The target is a putative HTH-type transcriptional regulator.

Target sequence: MNVSEFSNRTGLSPHTIRYYDKIGLLDDVQRRANGHRSFTEKDLSWLAFVKRLKDTGMPLANIQKYAQLRKAGQSTLQARQKLLIDHADALGQRIADQQTHLKNLENKIAFYQAEINHTNPID

Starting minibinder sequence: QNEDEYAYSYEEIKEDFEEILDYINPESYEQVARDFEEIIEEADDEDDRYYWEVMLELLEELIAQ

Backbone model:
């Protein structure tokens, strides 16, 4: 598909697509004889995965490293897996931390409910 | 349409700015600012230079929040 179709399918402007290509977030996009870029369904699937990595908190530098390893092909499967394992471990720790914060908040809510019941038994 | 390199309104640039941030976490904004600075230094077209200068201004304002 051409850049216009890719822009419509992704919701990204051509400037944004060009920026992502410049910083290595897109695979080496094949060019037509006229110099125009060509995109595939694999490029759509790849950008969707990049968005999920971003949504889980992956820094841009690590996404770029993953993209670089992906371009190198099957020789980097273990390195790519390790990047994702390390990211998943960090995400799991952040989830555990937030679960602790939620528990502390729940305890504070319960404290105030007890105080309200003590001072206003009719509530 | 973009291949025609038309001048860009501030509103158009702001929309593109928000799109770029959809794929970038805030901890990386300083890296992106350096990317924009490099693009500005390399620009040889005044319309492209203005575009990326506005992009950088928007990002710097966001970082300062």
């Amino acid at each position: 598909m051409n850049v216009s179709e890719f822009s419509n399918r992704t919701g990204l402007s051509p400037h944004t697509i060009r920026y992502y290509d410049k910083i290595g977030l897109l695979d080496d996009v094949q060019r037509r004889a006229n110099g125009h870029r060509s995109f595939t369904e694999k490029d759509l699937s790849w950008l969707a995965f990049v968005k999920r990595l971003k949504d889980t908190g992956m820094p841009l530098a690590n996404i770029q490293k993953y993209a670089q390893l992906r371009k190198a092909g099957q020789s980097t499967l273990q390195a790519r897996q390790k990047l994702l394992i390390d990211h998943a471990d960090a995400l799991g720790q952040r989830i555990a931390d937030q679960q602790t914060h939620l528990k502390n908040l729940e305890n504070k809510i319960a404290f105030y409910q007890a105080e309200i019941n003590h001072t206003n038994p009719i509530d | 349409q973009n291949e025609d390199e038309y001048a860009y309104s501030y509103e158009e640039i702001k929309e593109d700015f928000e799109e770029i941030l959809d794929y970038i976490n805030p901890e990386s904004y300083e890296q992106v600012a350096r990317d924009f600075e490099e693009i500005i230094e390399e620009a040889d077209d005044e319309d492209d230079r203005y575009y990326w200068e506005v992009m950088l201004e928007l990002l710097e304002e966001l970082i300062a929040q």

Every structure and outcome here is a computed prediction, not a laboratory measurement.

## Round 1: N25L and V32W

The binder's loop residue Asn25 rests against target Gly57 and hydrogen-bonds to the Met58 backbone, while Val32, in binder helix 2, grazes target Tyr19 and Leu60. The N25L, V32W variant is predicted to bind much less strongly, so the starting design stays. No reliable pose emerges. A lost hydrogen bond or crowding by tryptophan could be responsible.

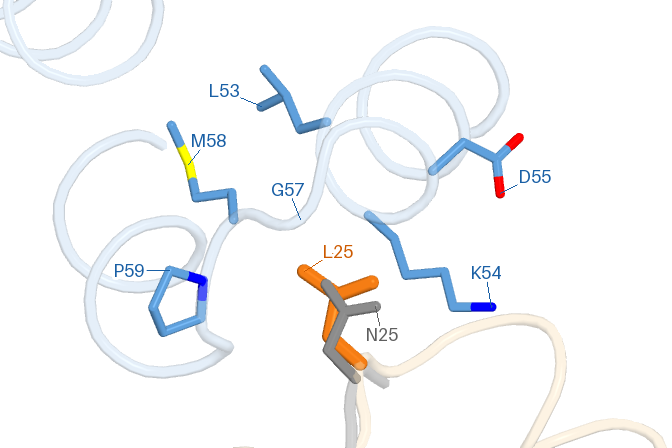
N25L overlaid on the earlier pose, with the old side chain gray, the new one orange, and target residues including Gly57 and Met58 blue. Only one of the repeated predictions is pictured each time, with dashes for its possible hydrogen bonds; the discussion ignores those that don't recur across predictions.

## Round 2: I20M and E27S

In binder helix 1, Ile20 contacts target Thr16 and Tyr19, and its backbone hydrogen-bonds to Tyr20. Binder Glu27, in helix 2, skims target Gly57 and Pro59. In the prediction, I20M with E27S seems highly favorable to binding, and both are carried forward.

Met20 keeps the backbone bond and lies against target Thr16 and Tyr20, while Ser27 only brushes Pro59. Flexible methionine may fit this surface better, though neither mutation is tested alone.

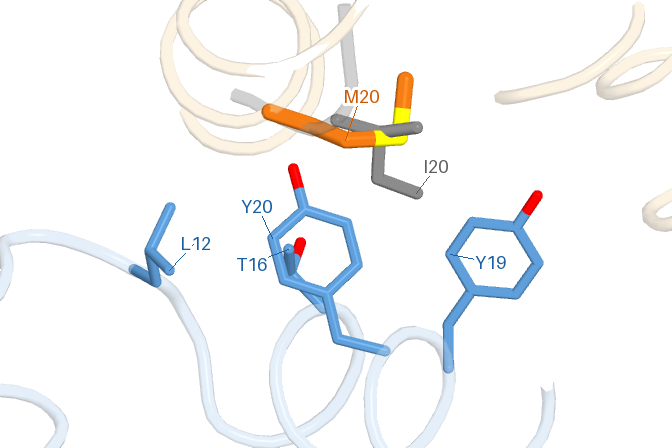
I20M beside target Thr16, Tyr19 and Tyr20.

## Round 3: W52N

Trp52, in binder helix 3, leans on target His15 and Tyr19. Predicted affinity with W52N declines steeply from the best design so far. The variant cannot be placed confidently, probably because a small polar amide cannot replace the broad indole against two target rings.

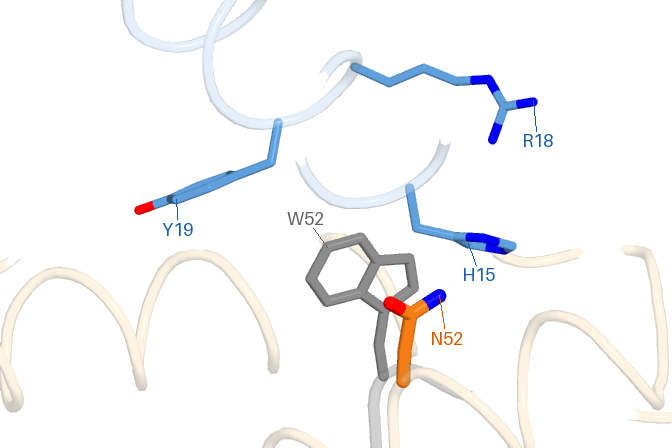
W52N near target His15, Arg18 and Tyr19.

## Round 4: D48E

Also in binder helix 3, Asp48 hydrogen-bonds to target His15. When you put D48E into the binder, computed affinity rises, and the mutation is kept. Glu48 retains that bond, settles against His15 and forms a salt bridge with target Arg18. The extra methylene likely gives the same charge a more useful reach.

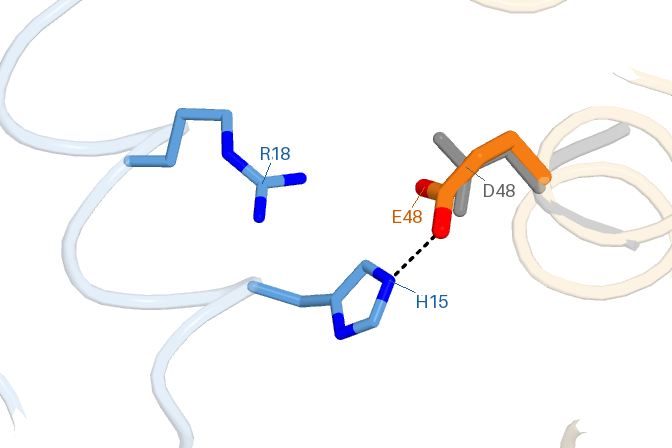
D48E with target His15 and Arg18.

## Round 5: D22G and Y51R

Binder Asp22, in helix 1, touches target Lys51 and hydrogen-bonds through its backbone to Lys54. Binder Tyr51, in helix 3, rests on target His15. The sequence containing D22G and Y51R is expected to bind more loosely than the best design so far.

Gly22 keeps only the backbone bond, and Arg51 hardly reaches His15. Either loss of packing could matter, and glycine also tends to destabilize helices.

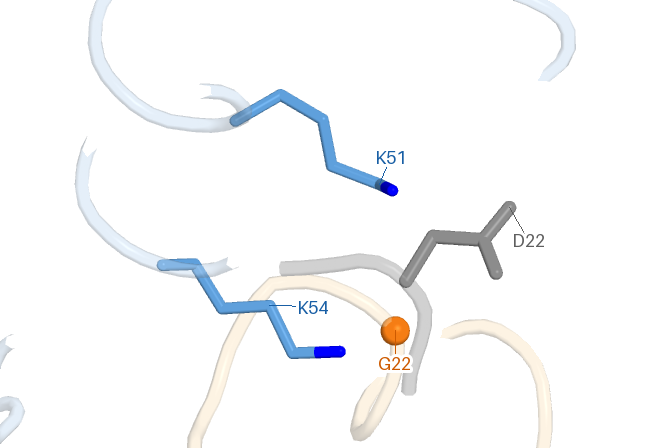
D22G beside target Lys51 and Lys54.

## Round 6: Y8H and S28E

The binder's loop residue Tyr8 contacts target His15. Ser28, in binder helix 2, nestles against target Leu60 and hydrogen-bonds to its backbone. Modelled with the target, the Y8H, S28E variant appears a far weaker binder. It has no dependable pose. Glutamate may be too long for serine's niche, although Y8H could contribute.

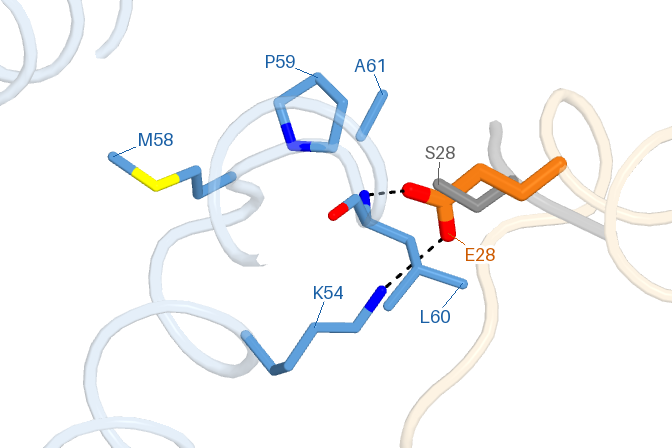
S28E near target Pro59, Leu60 and Ala61.

## Round 7: D35H

Asp35, in binder helix 2, lies against target Tyr19 and hydrogen-bonds to it. The D35H variant is predicted to bind much less strongly. Its placement is uncertain, but a plausible reading is that the bulkier, mostly neutral ring cannot reproduce the carboxylate's bond to tyrosine.

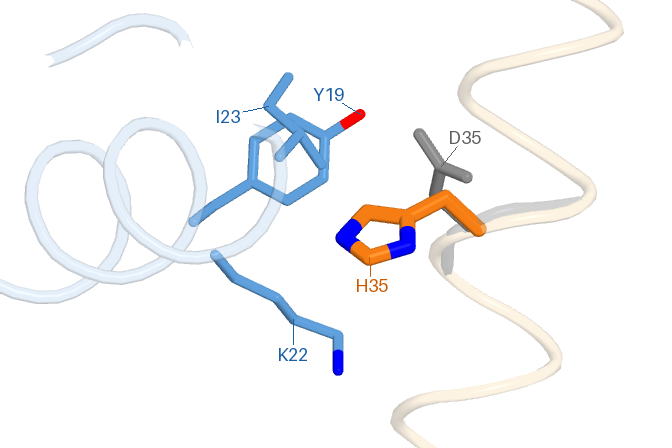
D35H overlaid on the earlier pose, near target Tyr19, Lys22 and Ile23.

## Round 8: N25K

In the best design so far, binder Asn25 hydrogen-bonds to the backbones of target Lys54 and Met58 and touches Lys54 and Gly57. By computation, N25K seems very unfavorable to binding. No convincing complex forms, suggesting that a long, charged side chain cannot stand in for a compact amide here.

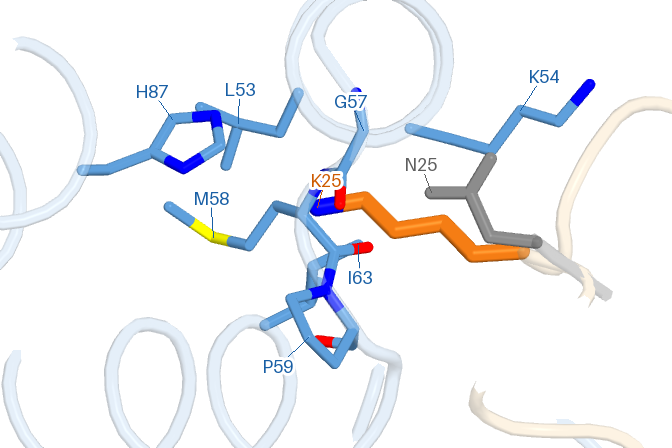
N25K overlaid on the earlier pose, near target Lys54, Gly57 and Met58.

## Round 9: Y23W and N25Y

Binder Tyr23, in helix 1, sits among target Leu12, Tyr20, Leu47 and Lys51, while binder Asn25 holds the target backbone. Y23W with N25Y brings a large decline in predicted affinity.

Trp23 keeps the same neighbors, but Tyr25 touches only target Gly57 and loses both hydrogen bonds. Binder Met20 also parts from target Tyr20. Given round 8, replacing Asn25 is the likelier cause.

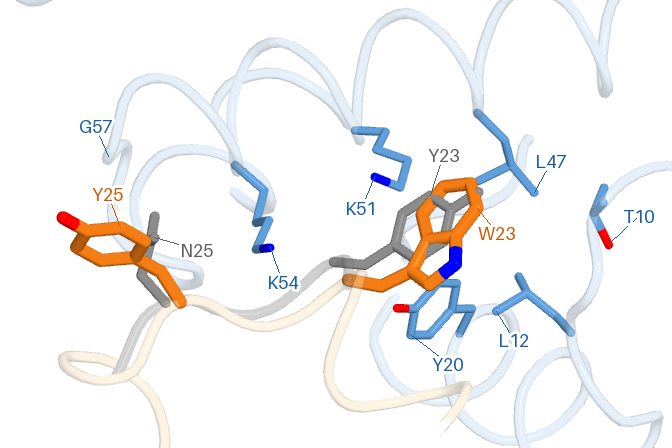
Y23W and N25Y with target Tyr20, Lys51, Lys54 and Gly57.

## Round 10: S28N

Binder Ser28, the partner of target Leu60, now changes alone. With S28N, modelled affinity falls sharply. Asn28 makes no lasting target contact, and binder Gln31 loses its hold on target Leu60 and Gln64. As with glutamate, polarity seems insufficient without serine's small size.

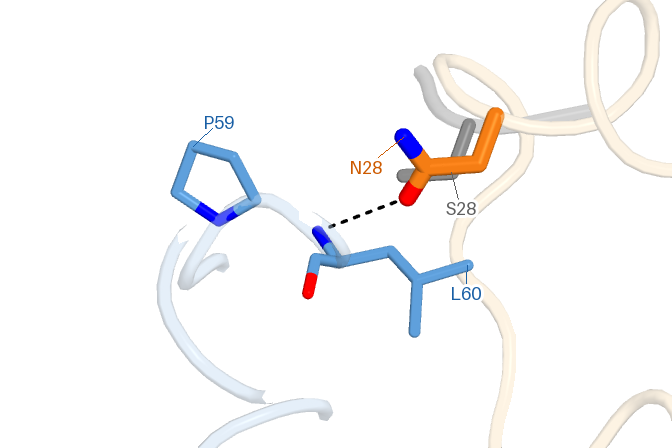
S28N beside target Pro59 and Leu60.

## Round 11: F36H and I39K

In binder helix 2, Phe36 and Ile39 both press against target Tyr19, and Ile39 also meets target Lys22. The sequence containing F36H and I39K is expected to bind far more loosely. No trustworthy pose results. The pair probably strips hydrophobic cover from Tyr19, and the new lysine may repel Lys22.

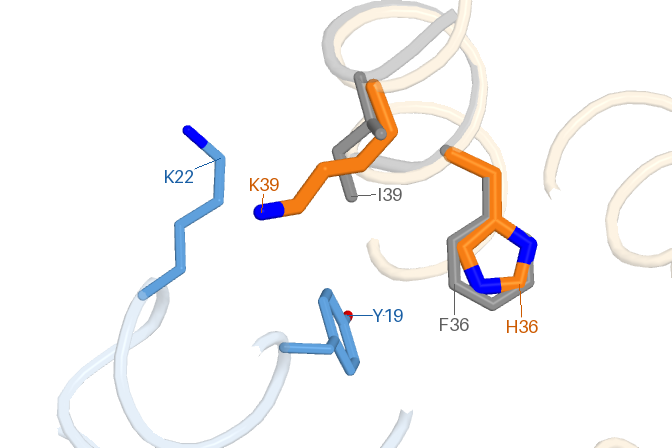
F36H and I39K overlaid on the earlier pose, near target Tyr19 and Lys22.

## Round 12: E19R and E48R

Binder Glu19, in helix 1, skims target Gly11, Leu12 and Ser13, while binder Glu48 engages target His15 and Arg18. Modelled in complex, the E19R, E48R variant looks like a weaker binder.

Arg19 gains a hydrogen bond to the target Gly11 backbone, but Arg48 finds no stable partner. Reversing the charge near target Arg18 may outweigh the new bond.

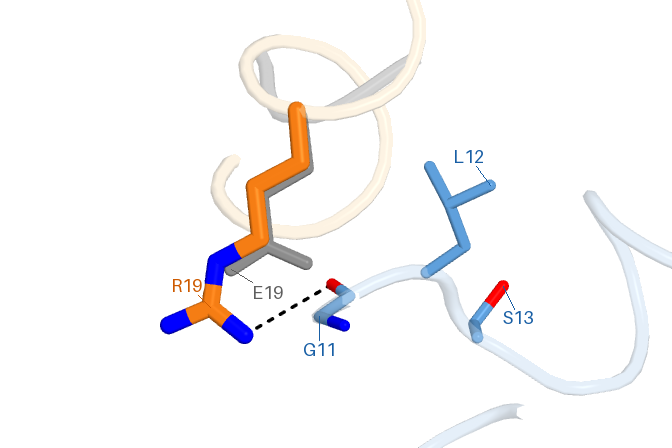
E19R beside target Gly11, Leu12 and Ser13.

## Round 13: Y8T and M20F

Binder Tyr8 rests on target His15, and binder Met20 now contacts target Thr16, Tyr19 and Tyr20. The Y8T, M20F variant is predicted to bind less strongly.

Thr8 scarcely reaches His15, while Phe20 keeps methionine's partners. Binder helix 2 loses some packing with target Tyr19, Lys22 and Leu60. Either the missing tyrosine ring or the stiffer phenylalanine could explain this.

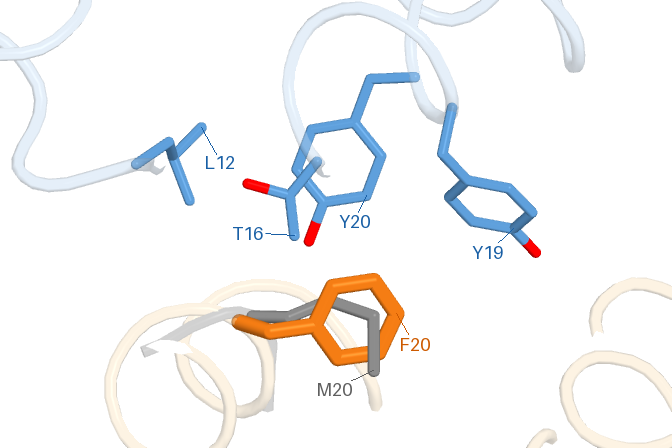
M20F among target Thr16, Tyr19 and Tyr20.

## Round 14: Y23L and Y50H

Binder Tyr23 contacts target Leu12, Tyr20, Leu47 and Lys51, whereas Tyr50, in binder helix 3, has no consistent target partner. In the prediction, Y23L with Y50H seems favorable to binding, and both are carried forward.

Leu23 tucks against target Tyr20, Val50 and Lys51, and binder Asp16 and Glu19 gain hydrogen bonds to target Ser13. His50 stays off the interface. A better fit for leucine is plausible, but an indirect effect of Y50H cannot be excluded.

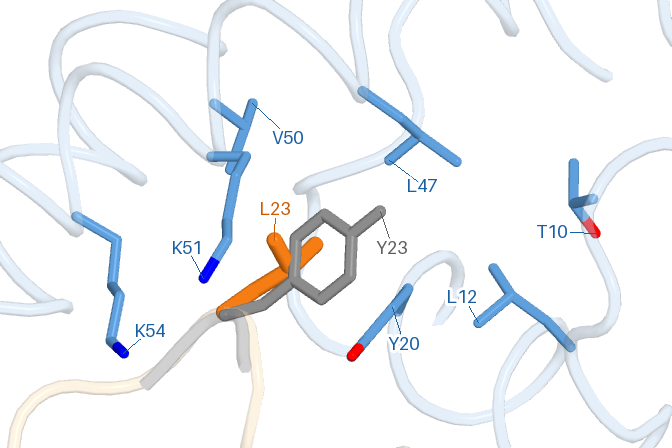
Y23L among target Tyr20, Val50 and Lys51.

## Round 15: Q31F

Gln31, in binder helix 2, touches target Leu60 and hydrogen-bonds to Gln64. Computed affinity with Q31F declines from the best design so far. Phe31 makes no persistent contact, so it apparently gives up a hydrogen bond without gaining hydrophobic packing.

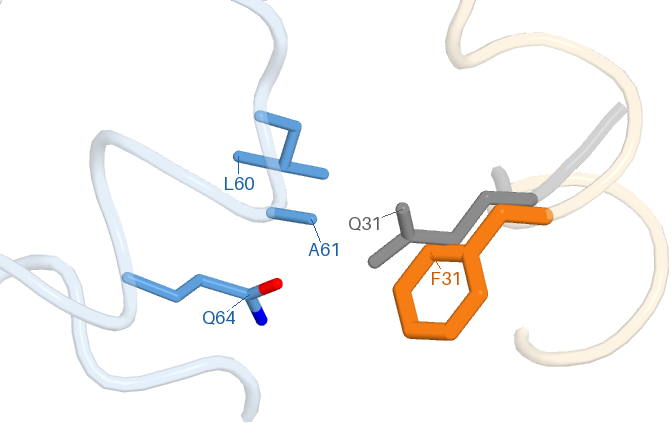
Q31F near target Leu60, Ala61 and Gln64.

## Round 16: D22A and V32E

Binder Asp22 now forms a salt bridge with target Lys51, and binder Val32 lightly touches target Tyr19 and Leu60. When you introduce D22A and V32E, predicted affinity falls steeply. The pose is unresolved. Removing the salt bridge or burying a charge beside leucine could each be costly.

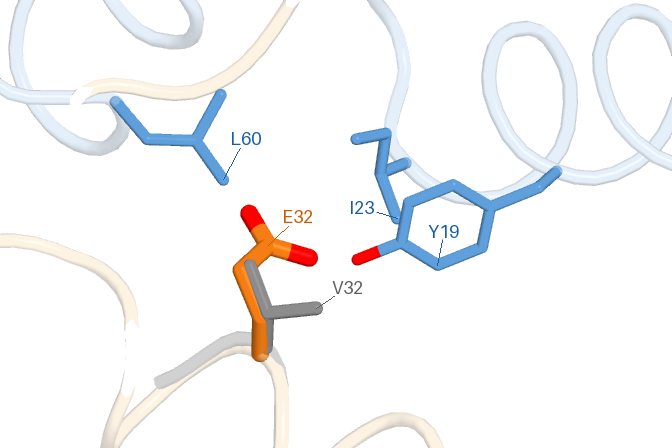
V32E overlaid on the earlier pose, near target Tyr19, Ile23 and Leu60.

## What the target wants

The best design overall comes from round 14. It carries I20M, Y23L, E27S, D48E and Y50H, and is predicted to bind much more strongly than the start.

Final sequence: QNEDEYAYSYEEIKEDFEEMLDLINPSSYEQVARDFEEIIEEADDEDERHYWEVMLELLEELIAQ

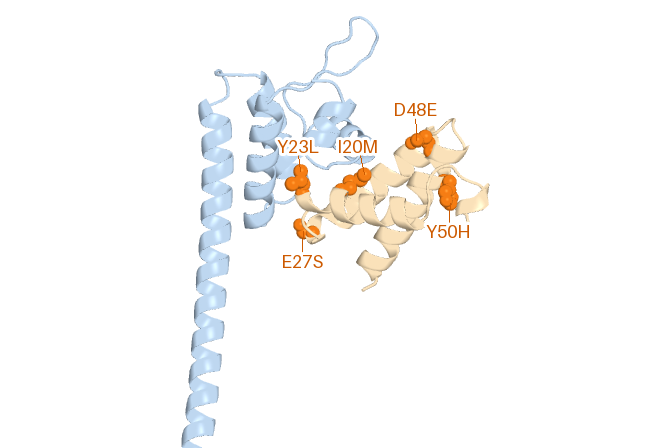
The final complex, with the target pale blue, the binder pale orange and side chains that differ from the start as orange spheres.

The predictions favor hydrophobic cover around target Tyr19 and Tyr20, supplied by binder Met20, Leu23, Phe36, Ile39 and Trp52, with Asp35 hydrogen-bonding to Tyr19. At binder positions 20 and 23, flexible nonaromatic side chains look preferable, though that evidence comes from paired mutations. Target His15 appears best served by binder Glu48 and the rings of Tyr8, Tyr51 and Trp52.

Along the target stretch from Lys51 to Gln64, the predictions favor precise polar partners on the binder: an acid at 22, asparagine at 25 and serine at 28 for the exposed backbone, and glutamine at 31. Single mutations argue against enlarging Asn25 or Ser28, swapping Gln31 or Asp35 for rings, or shrinking Trp52. Paired mutations suggest also avoiding bulk or charge at 32, polar residues at 36 and 39, and a positive charge at 48.